A minibinder against a glyoxalase-family protein

The target was a glyoxalase/fosfomycin resistance/dioxygenase domain-containing protein from Micavibrio aeruginosavorus: MGSFYPILVSEKLIDTVNFYEDFFGFVPAIEKDGYVMLKGHDNPDLKIAIFDAKHECVSERVPPVQGLIISLEVADAKAAYDRLYMEGLELYKEYGHDIHGKPHFVVYDPNRVLVNVHEKTLVPDCLPF

The starting binder had 63 residues: SDGMKVVFEFVDPDNPDAPPYQGPMGVEVDDDESDEELDEAFAGAPEYAQETMKAMAKIIRNH

Backbone model:
Amino acid sequence: MGSFYPILVSEKLIDTVNFYEDFFGFVPAIEKDGYVMLKGHDNPDLKIAIFDAKHECVSERVPPVQGLIISLEVADAKAAYDRLYMEGLELYKEYGHDIHGKPHFVVYDPNRVLVNVHEKTLVPDCLPF
Amino acid sequence: SDGMKVVFEFVDPDNPDAPPYQGPMGVEVDDDESDEELDEAFAGAPEYAQETMKAMAKIIRNH
């Protein structure tokens, strides 16, 4: 029926949708009052759901998410960094290599969730910071 | 090409230097699963990640 995917609870629903759409190529697939489902433009199996913090499905049921990292695998992390650098995104970690030697950088989303953009290919390992 | 992948991870608030726990990819959430079945699916995860993943799974099932 469906797969497990990240759910973001946000006080900044529209800003958050715009962030993932504008910078990472997600598209809104479902839009309801206080809820947006994002899917990857070229891969509909990539899903992120965003709920307004006051939405009835989440307001009393989901604890505040702390320590959440969304890892996005991209083909060319340097090209993504150069493009996003010109957009003025707030960096948690500038472009470089992780302790395994893989290219990556880390930005904040509008909710201060960490977004790790990296060139891992299949199943990502845990990421030291 | 493989395309973009999404994985989410959780940091232990009591030990932020430890490697983050990687959330499951490929876990199926069917609309007829009971709360008990969903709770069991994540019982192997660290406590700091379990409640959030269980809540996410129940929202996914119901939505």

In the starting complex, the binder's first strand paired with target residues Gly67 to Glu73, and a binder loop ran along the target's N-terminus. Both binder helices touched target Phe4, and the second also reached target Ile7 and Phe51. All structures here were modelled, and every verdict on binding is a prediction drawn from them, not a measurement. Each variant was compared with the baseline, the best design up to that point.

The first variant changed Ile59 and Ile60, in the second helix, to Leu, and was predicted to bind worse. Ile59 had rested against target Ile7, Phe51 and Val58, and Ile60 against target Phe4, Tyr5 and Ile7. No reliable complex emerged. Leucine is similarly hydrophobic but branches differently, so shape may have mattered at one or both positions.

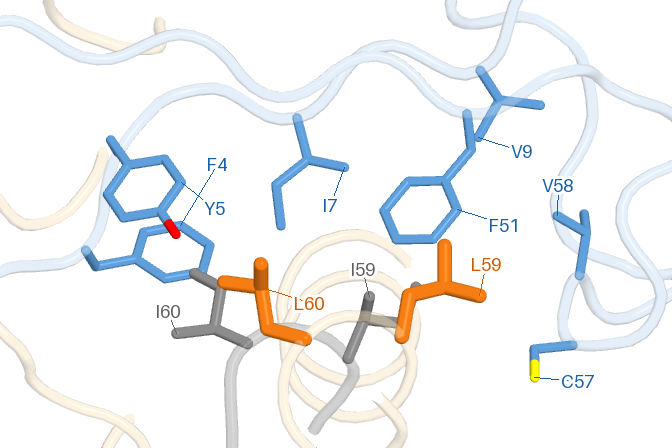
Ile59 to Leu and Ile60 to Leu near target Phe4, Ile7 and Phe51, with old side chains gray, new ones orange and target residues blue. Throughout, dashed lines are the polar contacts of just the one model drawn; the text follows the consensus of the predictions, so the two can differ.

Gln22 to Val with Ile60 to Ala also lowered predicted affinity. The binding mode became uncertain. Gln22, in a loop, had made no consistent target contact, so suspicion fell on alanine being too short to cover the patch beneath Ile60.

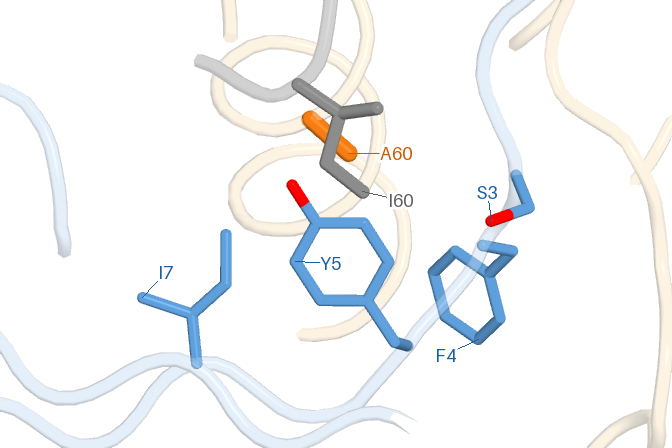
Ile60 to Ala beside target Phe4, Tyr5 and Ile7.

In the first strand, Met4 to Gln with Val7 to Glu was predicted to be harmless. Methionine had lain against target Phe26 and Leu46, whereas glutamine only grazed target Asn43 and Leu46. Position 7 kept its backbone hydrogen bond to target Ser71. Neither position seemed to need a hydrophobic side chain, but the baseline was retained.

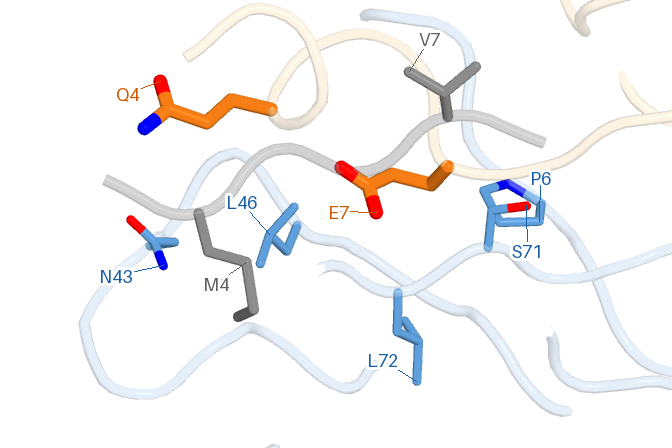
Met4 to Gln and Val7 to Glu near target Leu46 and Ser71, with the old binder overlaid on the new pose.

Predicted affinity was lower for Glu28 to Asn with Ala57 to Ser. Loop residue Glu28 had brushed the target's first three residues, while Ala57, in the second helix, had touched target Phe4. A hydroxyl beside that ring might have been unfavorable, but the variant had no dependable pose to examine.

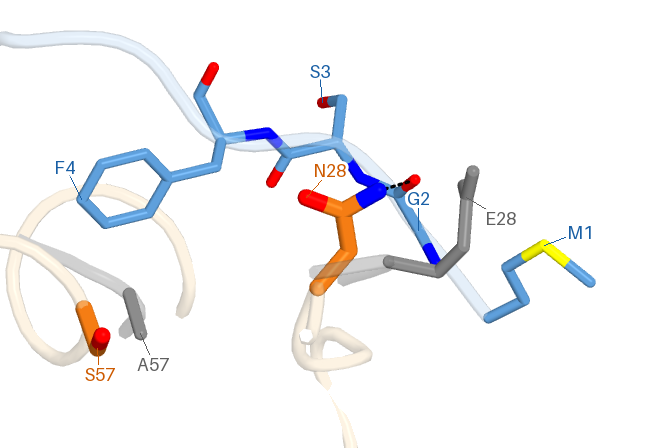
Glu28 to Asn and Ala57 to Ser near target Met1 to Phe4.

Gly3 to Ala and Val11 to Ile, at opposite ends of the first strand, were together predicted to be helpful. Glycine had scarcely reached target Glu73. Alanine nestled against target Phe26 and Leu72 and formed a backbone hydrogen bond with target Phe24, while binder Met4 gained one with target Glu73. Ile11 kept valine's contacts with target Gly67 and Ile69. Better anchoring of the strand's start was a plausible explanation, and both substitutions entered the baseline.

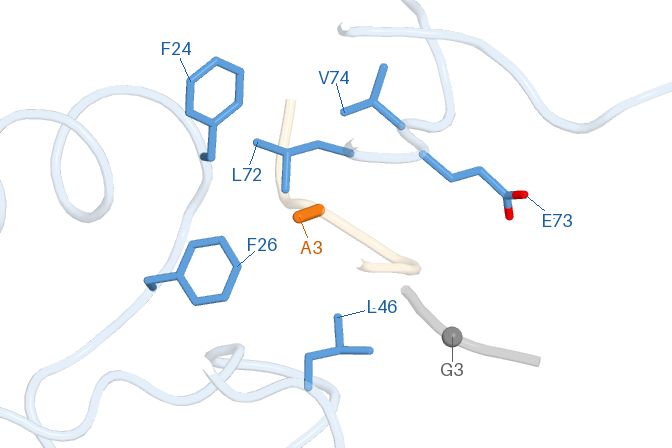
Gly3 to Ala among target Phe24, Phe26 and Leu72, with the old binder overlaid on the new pose.

The next variant, Met4 to Glu with Phe8 to Ile, was predicted to bind far better. Glu4 preserved the backbone bond to target Glu73, but gave up methionine's contacts with target Val74 and Ala75 and brought two negative charges close. Ile8 retained target Pro6 and Leu68 while losing target Phe4, which binder Met53 now touched. Isoleucine favors strands and may have fitted more easily, yet the contacts did not explain so large a gain. Both were carried forward.

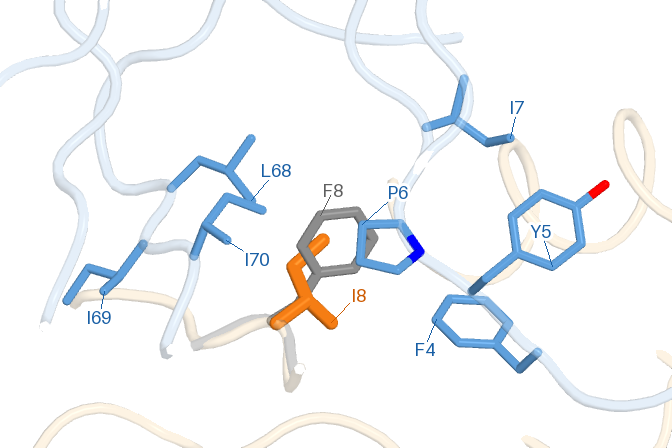
Phe8 to Ile near target Phe4, Pro6 and Leu68.

Two loop substitutions, Gly23 to Ala and Val29 to Ile, raised predicted affinity. Ala23 lightly touched target Phe4, where glycine had no steady contact. Ile29, like valine, lay against that ring and bonded to the backbone of target Gly2. Binder Ile8 and Met25 also closed on the ring, although Ile8 left target Leu68. Fuller burial of the ring may have helped, and this variant became the baseline.

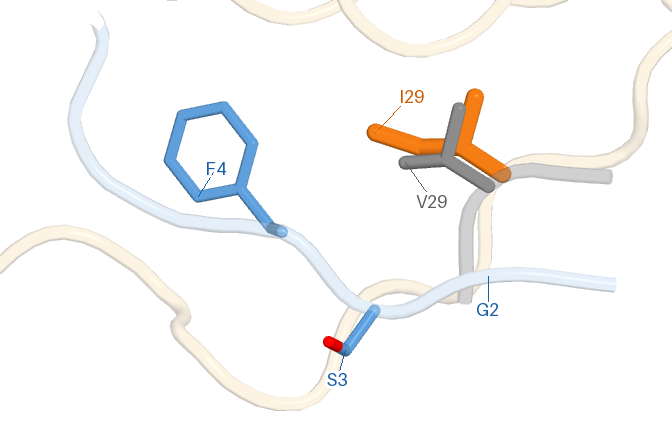
Val29 to Ile beside target Gly2, Ser3 and Phe4.

Lys5 to Asp with Ala23 to Asn was predicted to be harmful. Strand residue 5 kept its backbone bond to target Glu73, but now presented a negative charge to it instead of a positive one. Asn23 pressed a polar amide against target Phe4, and binder Val6 lost target Pro6 and Phe26. Either repulsion or poorer hydrophobic packing could have been responsible.

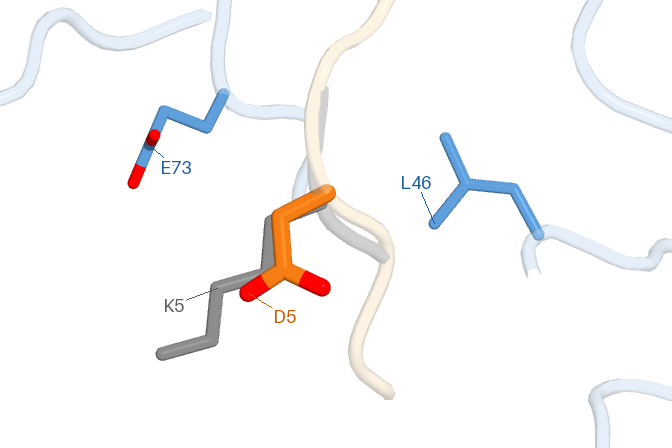
Lys5 to Asp near target Leu46 and Glu73.

Phe42 to Pro with Met53 to Gln, one in each helix, was predicted to bind far worse. Both original side chains had helped enclose target Phe4, and the variant could not be placed with confidence. Proline probably disturbed the first helix, while glutamine would have made the enclosure more polar.

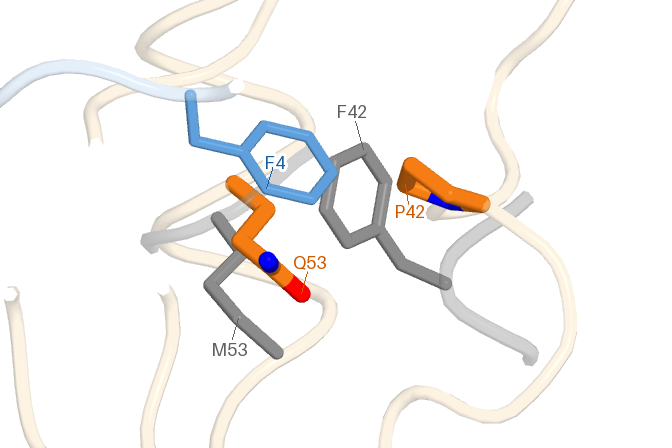
Phe42 to Pro and Met53 to Gln around target Phe4.

With Ala3 to Leu and Ile60 to Pro, predicted affinity fell sharply. Leu3 kept target Phe26 and Leu72 and added target Leu46, but lost the backbone bond to target Phe24. Pro60 abandoned target Phe4, Tyr5 and Ile7 for target Cys57. Proline lacks the amide hydrogen used in helical bonding and was the likelier cause, though a contribution from leucine could not be excluded.

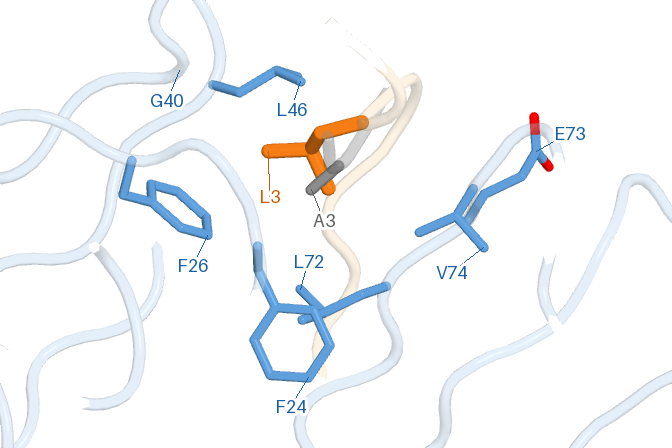
Ala3 to Leu among target Phe24, Phe26, Leu46 and Leu72.

The helical substitutions Phe42 to Met and Met56 to Gln were predicted to be very harmful. Met42 still touched target Phe4, though without an aromatic face. Gln56 kept target Phe4 and Ile7, lost target Leu68, and hydrogen-bonded to the backbone of target Ile7. That bond may have been poor compensation for burying a polar group.

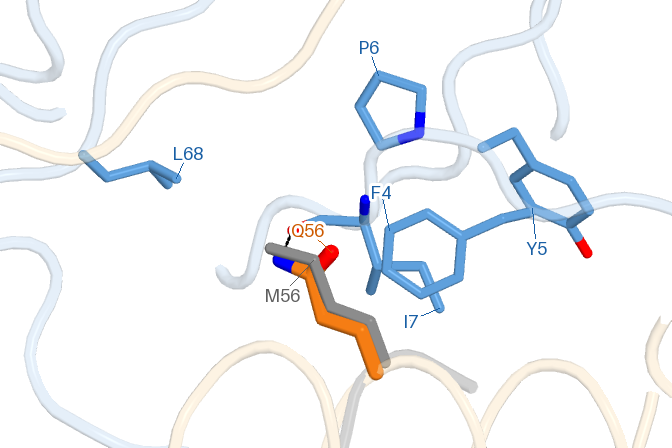
Met56 to Gln near target Phe4, Ile7 and Leu68.

Val7 to Thr with Glu9 to Lys left predicted affinity about the same, and the baseline stood. Both strand positions kept their backbone bonds, to target Ser71 and Ile69 respectively. Lys9 traded glutamate's hydrogen bond to target Ser71 for packing against target Ile69. Tolerance of a charge reversal suggested that the main chain mattered most here.

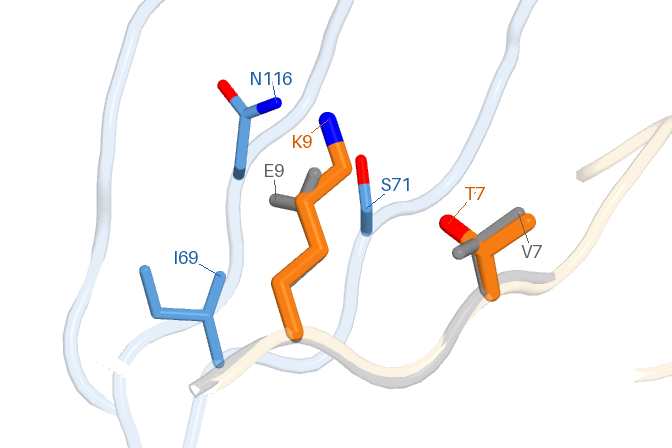
Val7 to Thr and Glu9 to Lys near target Ile69, Ser71 and Asn116.

Glu4 to Leu with Glu9 to Pro was predicted to bind much worse. These strand residues had bonded to the backbone of target Glu73 and Ile69, and no trustworthy pose remained. Leucine removed a like-charge pairing, but proline cannot donate a backbone hydrogen bond and probably interrupted the shared sheet.

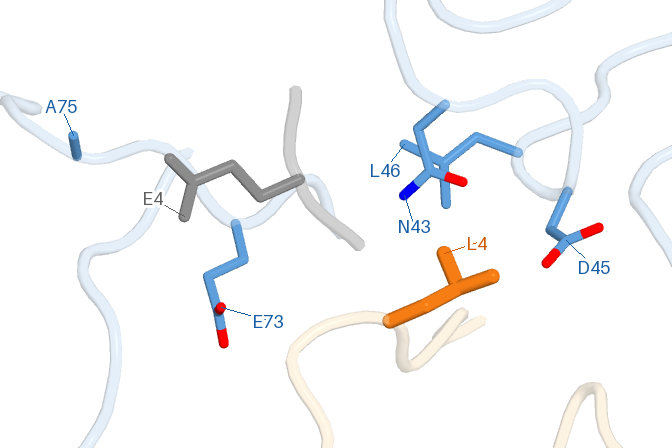
Glu4 to Leu near target Leu46, Glu73 and Ala75, with the variant overlaid on the earlier pose.

For Val6 to Ile with Met56 to Lys, predicted affinity was lower. In the strand, Ile6 kept valine's contacts with target Pro6, Phe26, Leu46 and Leu72 and added target Ile48. Lys56, like glutamine before it, bonded to the backbone of target Ile7 and lost target Leu68. A charge in this hydrophobic setting was the more plausible liability.

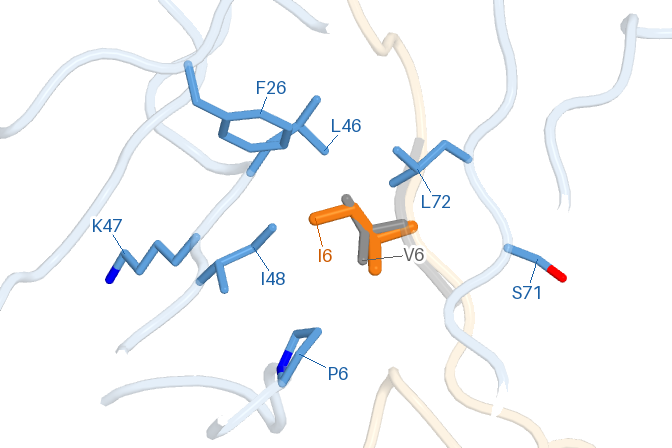
Val6 to Ile among target Pro6, Phe26, Leu46, Ile48 and Leu72.

Asp30 to Glu with Thr52 to Val was predicted to be harmless, and was not adopted. Loop residue 30 still met target Met1, while position 52, in the second helix, moved from target Pro63 to Val65. These seemingly peripheral contacts accommodated conservative changes.

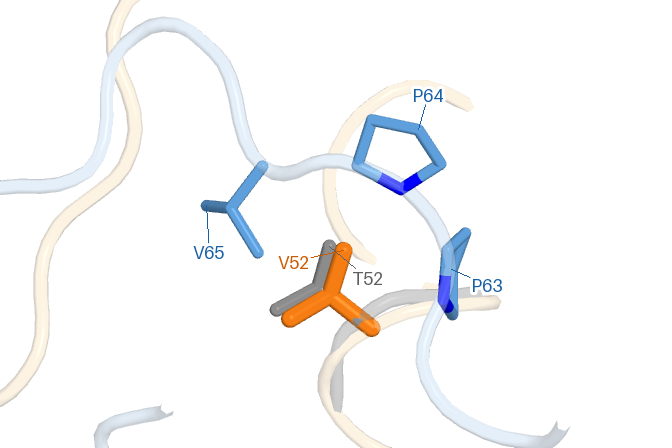
Thr52 to Val beside target Pro63, Pro64 and Val65.

Ile8 to Gly with Lys58 to Gln was predicted to bind worse. Isoleucine had covered target Phe4 and Pro6, whereas glycine only skimmed target Pro6, Leu68 and Ile69. Helix residue 58 remained in slight contact with target Arg61. A cavity and a more flexible strand at position 8 offered the simplest explanation.

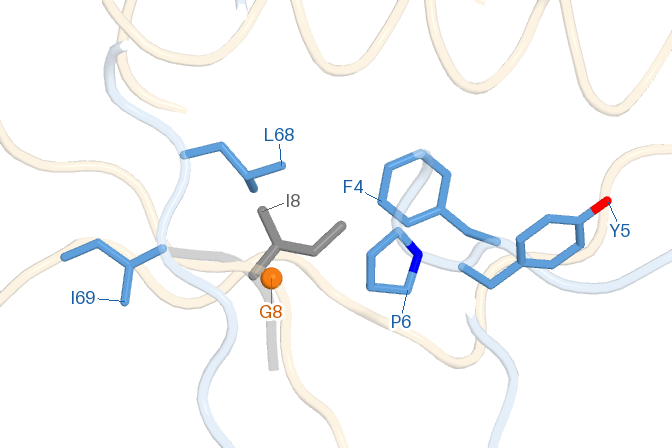
Ile8 to Gly near target Phe4, Pro6 and Leu68.

The best design was the seventh variant, carrying Ala3, Glu4, Ile8, Ile11, Ala23 and Ile29. It had a confidently modelled interface and was predicted to bind far better than the starting binder.

Its sequence was: SDAEKVVIEFIDPDNPDAPPYQAPMGVEIDDDESDEELDEAFAGAPEYAQETMKAMAKIIRNH

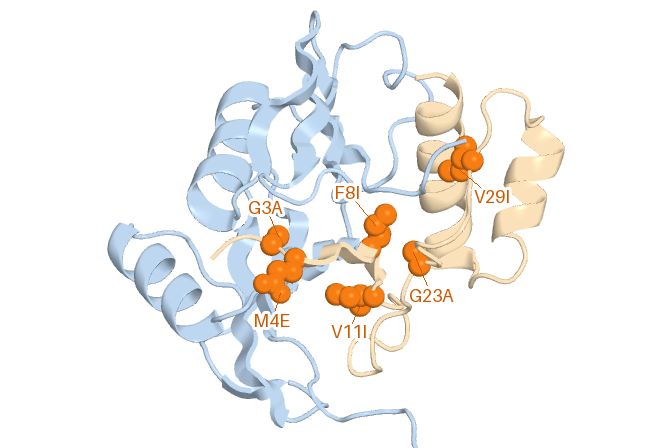
The final complex, with the target pale blue, the binder pale orange and side chains that differ from the start as orange spheres.

Because substitutions came in pairs, individual preferences remained inferences. The predictions favored an unbroken binder strand along target Gly67 to Glu73, with alanine at binder position 3 and β-branched hydrophobic residues at 6, 8 and 11. Positions 4, 7 and 9 accepted polar or charged side chains, while lysine was preferred to aspartate at 5, beside target Glu73.

They also favored a hydrophobic enclosure around target Phe4 and Ile7, built from binder Ile29, Phe42, Met53, Met56, Ile59 and Ile60. The changes to avoid were polar or smaller replacements in that enclosure, glycine at position 8, and proline within the helices or the pairing strand.